# Reading a minibinder's interface with a cupin, swap by swap

The target, a cyanobacterial Cupin type-2 domain-containing protein: MTQSFWFFGSYLTILADRTTTGGQYDLIEGYFPPGSQTPPHRHTRYLEQLYVLEGEFTIWAGENKLVLSTGESFLIPVGTPHVVATIGDRPARGLIIATPSAFARLIAAVGTQDKTETPDMALFDRVSAEIGDEILGSSGTLPSAATKT

The starting minibinder, 89 residues long: DVSFEEFMRMSPEEKREELRRRLRREFIEYVVREGIMTREEAEEVFDKVFEELTPKEYRELMRLFVMYFGQDLIPVVKGFLQVARRKAQ

Co-folded model of the target and the binder:
């Protein structure tokens, strides 16, 4: 059974997770509104592959900056600082593969059924720590090296 | 409004003022639209509560703001409103 959640303004659908993949991966479809972006962050225990279904994503990852258009993909290696954004006035849709399985647990724990609901940030912190996710910079501030591409 | 890159380069004081500016606008619009407060009440409540934020409350609010940057800020406004209600008790 697929489940969908609002997760910090994006609408994410868990298509596969550890309960169906044996822990090998998560598959997630995402809708990302215009002008959205992640804070700088990294995944210390899994890699992330993004495949673009519609629109464009701008990605800063390590030393690289790139724009992915429909049908393109990019693999963010384990431990790589990155930002993923939709620049401009158009939304984007993509597939996210996380391997091994981890990210879907954060989405399911913190995601909400109401777009306007304030998420439980203490739970976000706890589950992030369990899956090895790190927000770089404590108040949205990041060392300049981690935002360069 | 400023871009995320511009925001990230701001000093801590500049970030606080950008949060104040954006959240004040969105808070007043939300609470007036929802019939929670008059505009005058909303302005007074916002200014008082924002000045009275503890460091922990400020950090949590800033984290929400960053996580929702560039998006609809109603979840951040609701977080602020929860703080305001606790301080009124």

The site consists mostly of target loops. The binder's helix 4 lies against a hydrophobic patch formed by target F8, P39, P119, M121 and F124, with acidic D125 at its edge. Helix 1 meets the target around Q37 and P40, while helix 5 follows target T116 and T118.

Every structure and binding effect here is computed by a predictive model, and none is measured. Each candidate makes one or two swaps in the binder and is compared with the parent, the best design so far.

## Helix 4 and the hydrophobic patch

Q: Binder L64 rests against target T118, P119 and M121. What does L64R do?

A: The predicted effect is strongly negative, and the model cannot place the binder reliably. A charged side chain is probably costly to bury against proline and methionine.

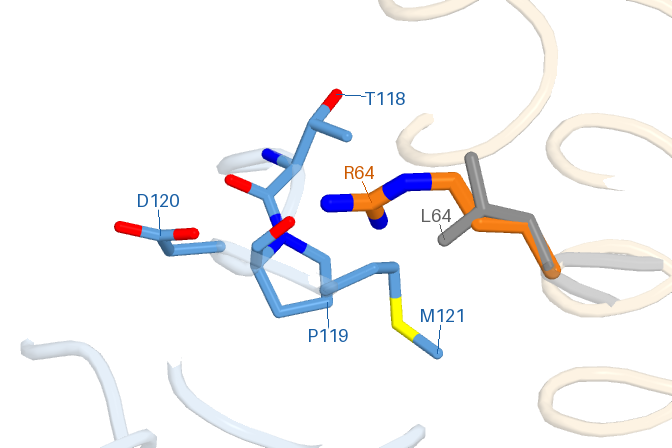
L64R overlaid on the parent's pose near target T118, P119 and M121, with the old side chain gray, the new one orange and the target blue. The close-ups each come from a single predicted structure, whose polar contacts are dashed; the text goes by what most predictions agree on, which may be fewer bonds.

Q: Binder Y68 touches target F8 and P119. What happens when Y68F removes its hydroxyl?

A: This candidate is predicted to bind more tightly and becomes the parent. The ring keeps both partners, and binder Q71 gains a hydrogen bond to target S36. A plain aromatic ring likely suits these nonpolar neighbors better.

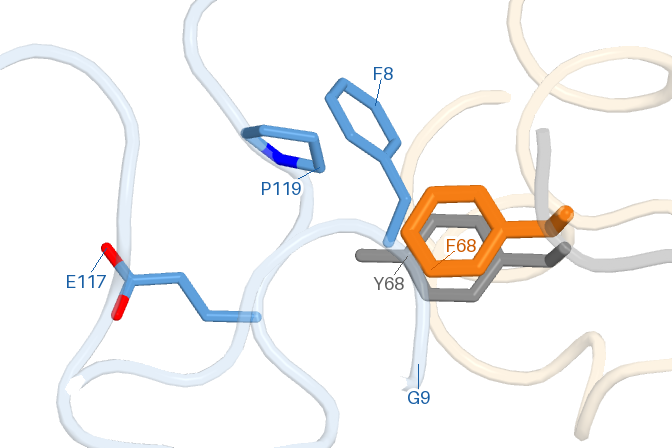
Y68F beside target F8, G9 and P119.

Q: Binder M67 sits among target F8, P39, F124 and I135. How does M67F fare?

A: Predicted binding is about the same, so the parent stays. The ring adds target M121, but binder F4 loses target P39 and P40, and binder L64 loses target P119. Gains and losses may cancel.

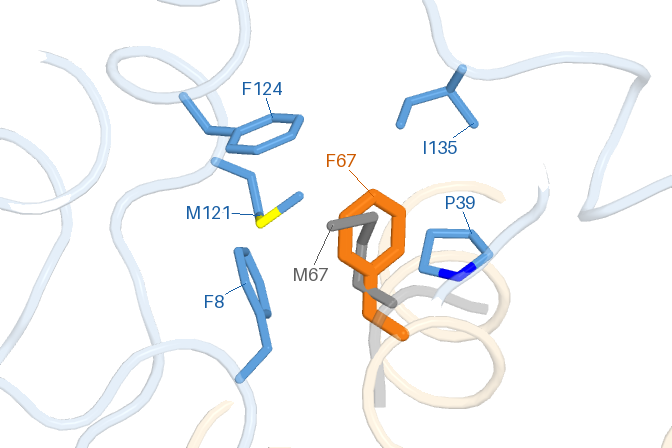
M67F among target F8, P39, M121, F124 and I135.

Q: What if M67F comes with F4M, replacing the helix 1 ring that touches target Q37, P39 and P40?

A: The predicted effect is neutral, and neither swap is kept. Binder F67 again adds target M121, while M4 retains only target Q37. The contacts with those prolines seem dispensable here.

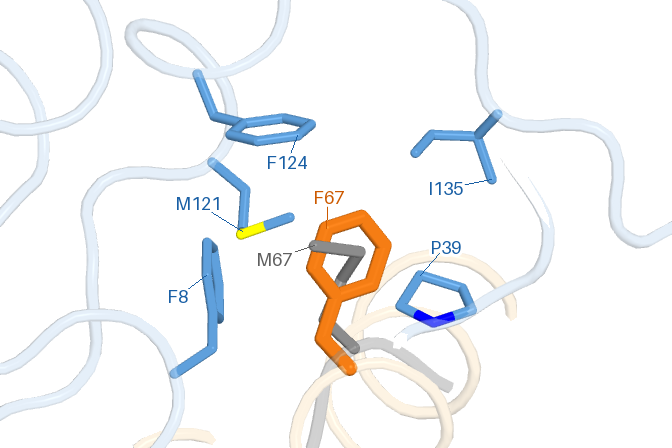
M67F in the double swap, with target F8, P39, M121 and F124.

## Helix 4 and the adjoining loop

Q: Binder F69, in the loop after helix 4, only grazes target Q37. What follows from F69K?

A: The candidate is predicted to bind far more weakly, with no dependable bound arrangement. So faint a contact does not explain this, though lysine may disturb the loop or bring charge into an unsuitable place.

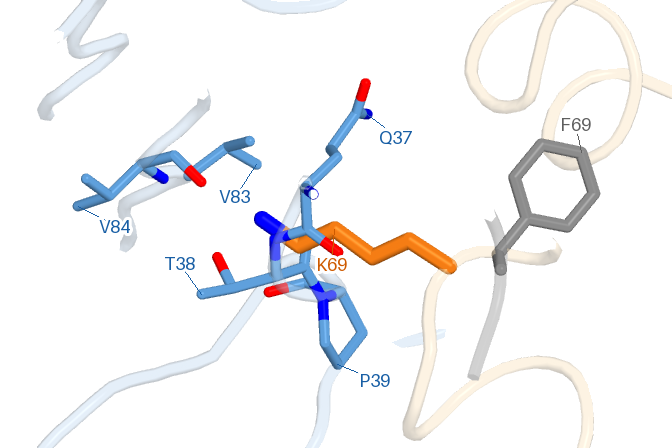
F69K overlaid on the parent's pose near target Q37, P39 and V83.

Q: Binder R63 forms a salt bridge with target D125, and binder Q71 touches target G9 and hydrogen-bonds to S36. What do R63L and Q71R do together?

A: Their predicted effect is negative. L63 trades the salt bridge for target M121 and I135, and R71 bonds to the backbone of target F8 in place of S36. Binder F4 and M67 also lose contacts, and neither swap can be blamed alone.

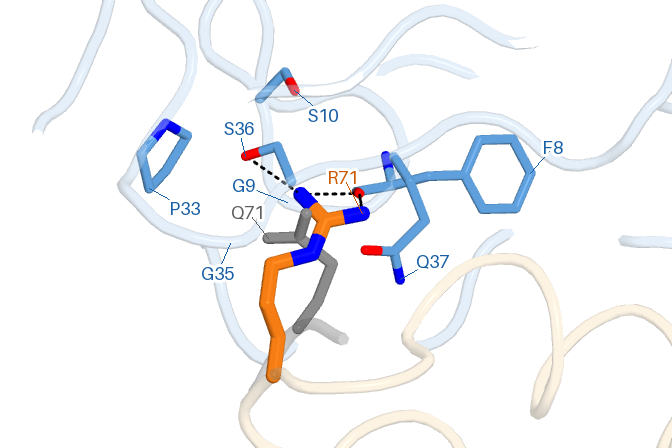
Q71R near target F8, G9 and S36.

Q: M67V puts a short, branched side chain where methionine reaches target F8, P39, F124 and I135. What is the result?

A: The binder is predicted to bind much more weakly. Valine keeps target F8 and P39 and adds a backbone hydrogen bond to Q37, but loses F124 and I135. It appears too short to span the patch.

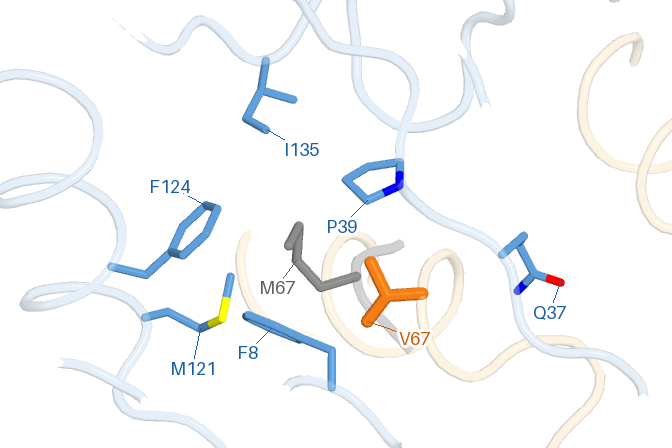
M67V with target F8, Q37, P39, F124 and I135.

Q: And M67L, which offers the same target residues a leucine?

A: Here the predicted effect is negative. Leucine keeps methionine's partners and adds target M121, yet binder G79 loses its backbone hydrogen bond to target T118. The branched shape may seat the binder less comfortably.

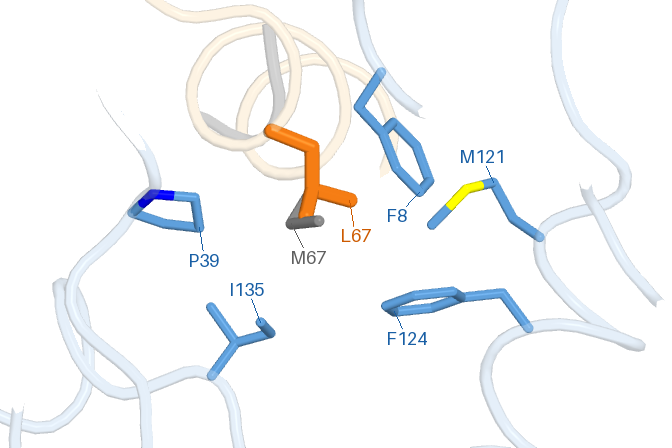
M67L among target F8, P39, M121, F124 and I135.

## The rim and center of the interface

Q: Binder R9 in helix 1 and E60 in helix 4 have no lasting contact with the target. What comes of R9G with E60N?

A: Predicted binding hardly moves, and the parent stands. Neither replacement engages the target, which fits with both positions lying outside the interface in this pose.

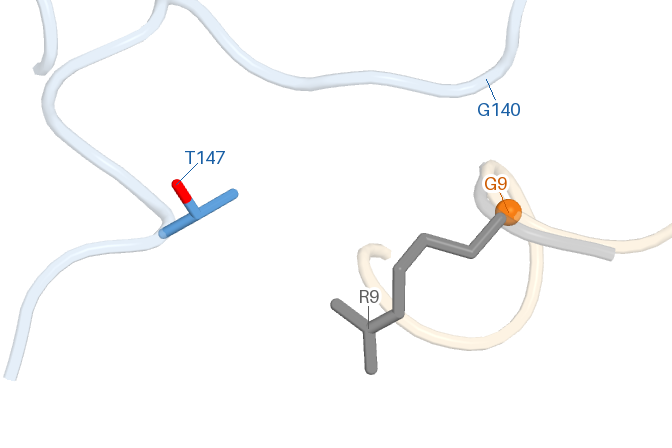
R9G with target G140 and T147.

Q: How does M67H fare in methionine's place among target F8, P39, F124 and I135?

A: Its predicted effect is severely negative, and no convincing complex emerges. Since phenylalanine is tolerated here, histidine's polarity is a likelier cause than its ring shape. Its nitrogens need hydrogen-bond partners, which hydrophobic side chains cannot supply.

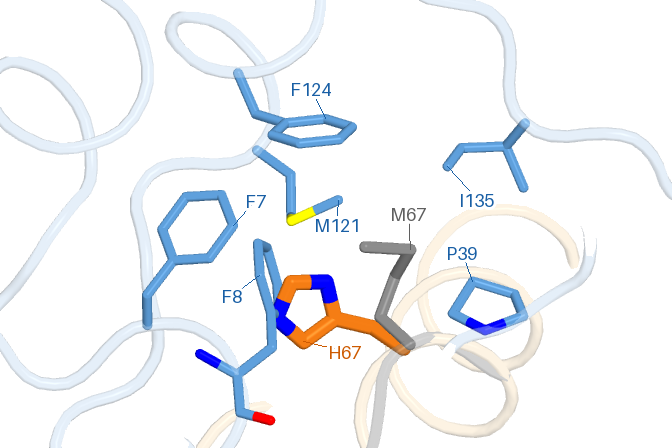
M67H overlaid on the parent's pose among target F8, P39, F124 and I135.

Q: F69G removes the binder side chain that brushes target Q37. What does that do?

A: The predicted effect is neutral, so F69 stays. Glycine still skims target Q37, while binder Q71 shifts from target G9 to G35. The ring appears optional, suggesting that the trouble with F69K comes from the lysine itself.

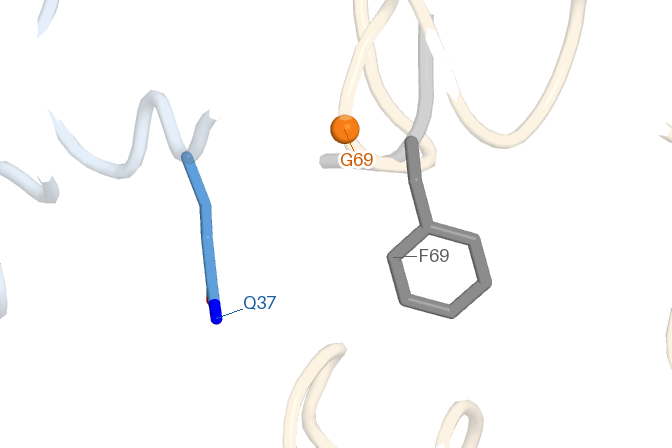
F69G beside target Q37.

Q: Binder E5 lies at the fringe of target W60, A146 and T147, while L64 contacts target T118, P119 and M121. What about E5F with L64I?

A: This candidate is predicted to bind more weakly. F5 settles against target W60, V83 and A146, but I64 keeps only target M121. The central loss may outweigh the gain at the rim, although neither swap is tested alone.

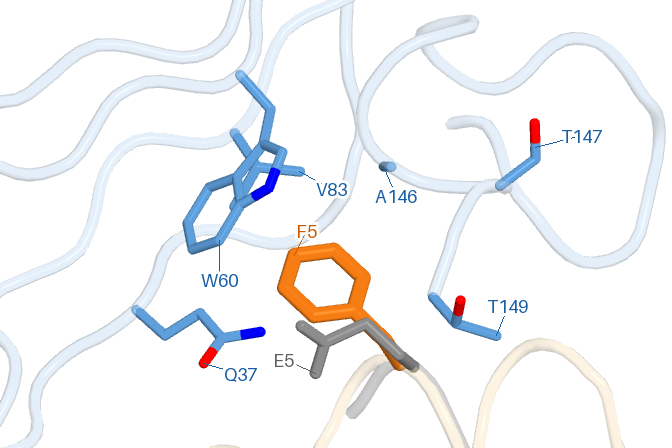
E5F near target W60, V83 and A146.

## Around target D125 and G35

Q: Binder E60 has no steady partner, and R63 pairs with target D125. What happens with E60D and R63I?

A: The predicted effect is positive, and both swaps enter the parent. The pose shifts: I63 meets target M121 and I135, and D60 touches M121, despite lying near the like charge of target D125. Binder K56 takes over the salt bridge to D125, and binder E5 forms one with target K65. The benefit may come from this whole rearrangement, so neither swap gets sole credit.

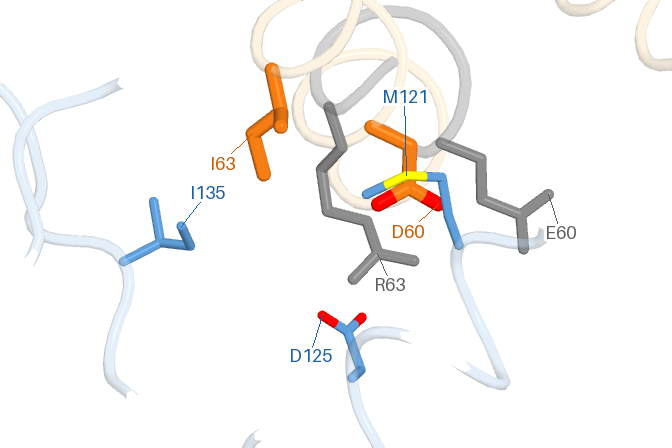
R63I and E60D with target M121, D125 and I135.

Q: Binder G70 shares a backbone-to-backbone hydrogen bond with target G35. How does G70H change things?

A: The candidate is predicted to bind more weakly. Histidine touches G35, but the hydrogen bond is gone. Glycine can adopt backbone angles that other residues resist, and this loop may need them.

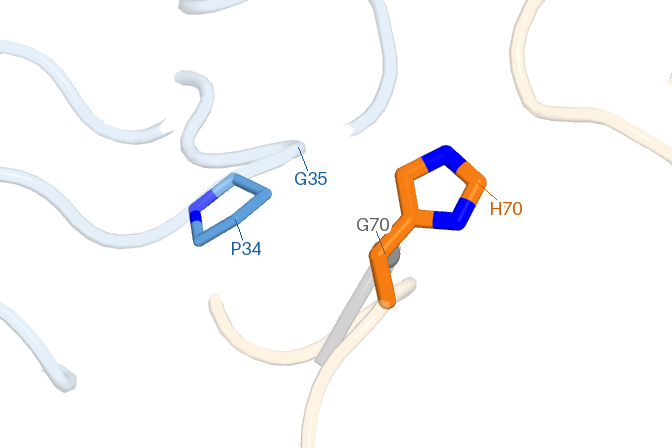
G70H beside target P34 and G35.

Q: Binder D60 touches target M121 and sits close to negatively charged target D125. What does the charge reversal D60K do?

A: Its predicted effect is negative. Lysine still touches M121, but binder K56 loses its salt bridge to D125. A positive charge one helical turn from K56 may repel it and disrupt that pairing.

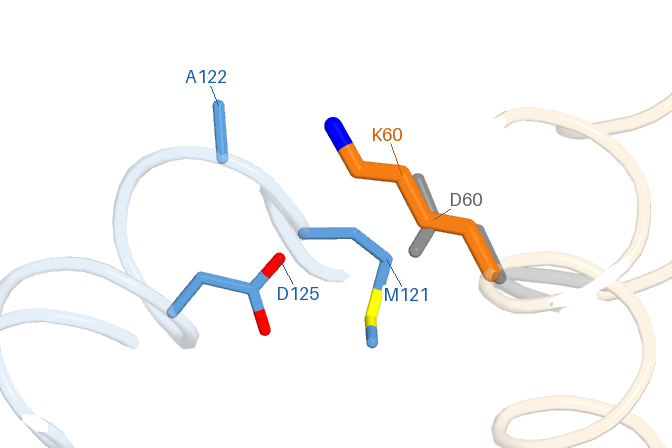
D60K near target M121, A122 and D125.

Q: Binder R9 lightly brushes target T149, and G70 bonds to the backbone of target G35. How do R9D and G70Y fare together?

A: The pair has a negative predicted effect. D9 makes no stable contact, Y70 leans on G35 without the hydrogen bond, and binder E5 loses target W60 and K65. The resemblance to G70H points toward the lost glycine, though R9D may contribute.

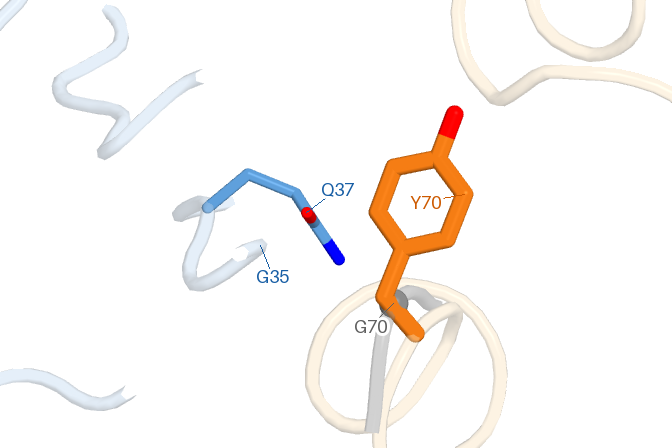
G70Y beside target G35 and Q37.

## Helices 1 and 4 around target Q37

Q: In the current parent, binder M67 touches only target F8 and P39. What does M67F do in this setting?

A: It is now predicted to bind more tightly, and the candidate becomes the parent. F67 keeps both partners, adds target T38 and makes a backbone hydrogen bond to target Q37. Binder K15 and M62 also reach target S139. The same swap is neutral before E60D and R63I, so the shifted pose probably gives the ring a better fit.

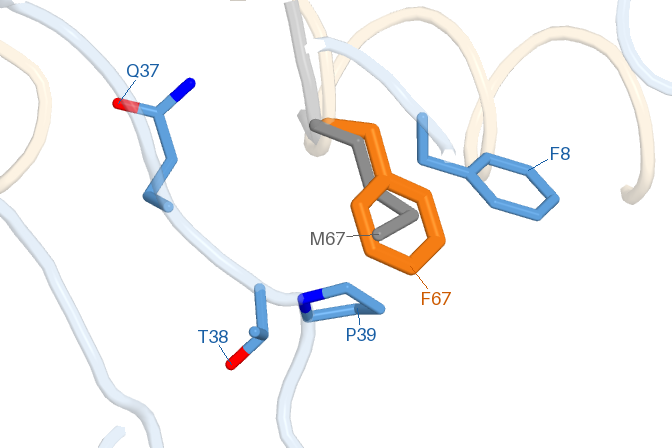
M67F with target F8, Q37, T38 and P39.

Q: Binder R9 still has only a glancing contact with target T149. What does R9G do alone?

A: Predicted binding is essentially unchanged, and R9 is retained. Glycine has no steady target partner, though binder I63 picks up target S138. The arginine apparently contributes little.

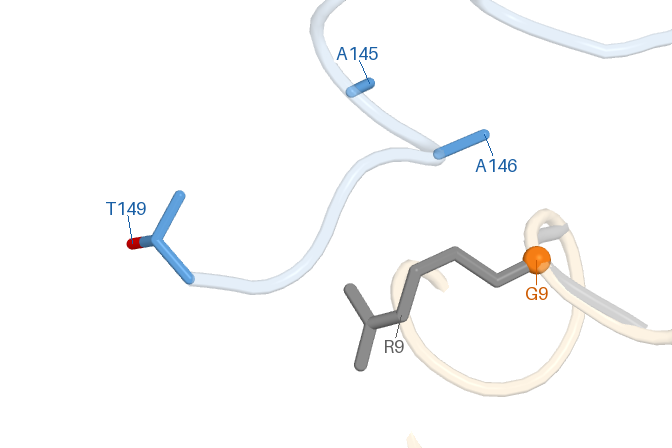
R9G near target A145, A146 and T149.

Q: Binder F4 lies against target Q37 and V83, and I63 against target M121 and I135. What follows from F4N with I63W?

A: This candidate is predicted to bind far more weakly. N4 hydrogen-bonds to the target backbone at G35 and T86, and W63 adds target F124 and S139. However, binder E5 loses target W60, M8 loses target P40, and F67 loses its bond to target Q37. Tryptophan's bulk, the loss of a nonpolar residue at position 4, or both may unsettle the fit despite the new contacts.

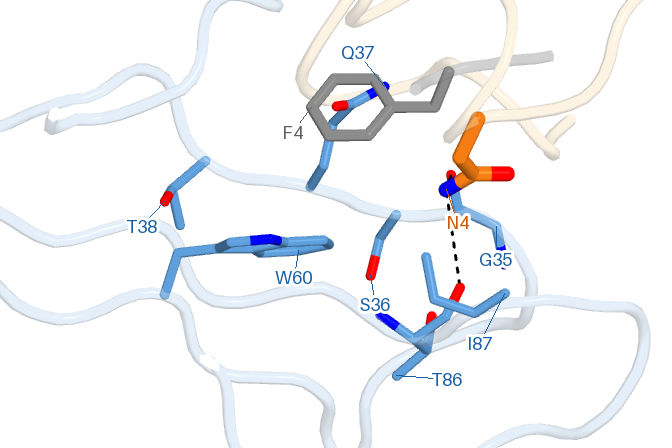
F4N near target G35, Q37, T86 and I87.

## What this target wants

The best design carries E60D, R63I, M67F and Y68F, and is predicted to bind far more tightly than the start.

Its sequence: DVSFEEFMRMSPEEKREELRRRLRREFIEYVVREGIMTREEAEEVFDKVFEELTPKEYRDLMILFVFFFGQDLIPVVKGFLQVARRKAQ

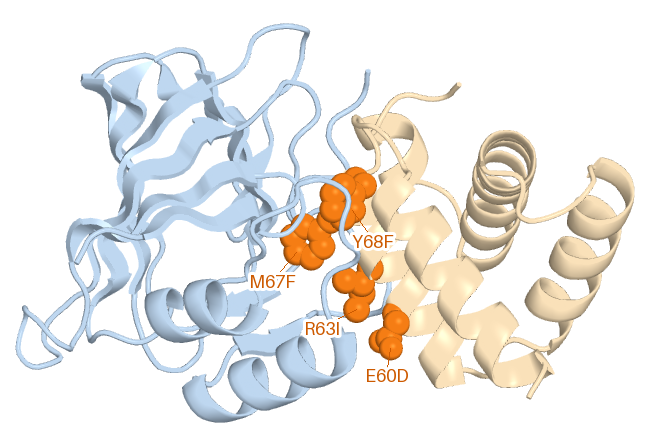
The whole final complex, with the target pale blue, the binder pale orange and side chains that differ from the start as orange spheres.

The predictions favor a hydrophobic face on helix 4. Binder L64 and F68 cover target F8 and P119, while I63, introduced together with D60, meets target M121 and I135. Position 67 does best with methionine or phenylalanine, and the ring pulls ahead once D60 and I63 are present.

Polar contacts surround that face in the best model. Binder K56 and R59 pair with target D125, and binder E5 with target K65. In the binder's loop, glycine is favored at 70, and Q71 hydrogen-bonds to target G9 and S36. Helix 1 supplies nonpolar contacts through F4 and M8. Helix 5 hydrogen-bonds to target T116 and T118, though no candidate varies it.

The predictions disfavor arginine at binder position 64, lysine at 60 or 69, valine, leucine or histidine at 67, and bulky rings at 70. They also argue against judging a swap by its new contacts alone, because what it displaces elsewhere can matter as much.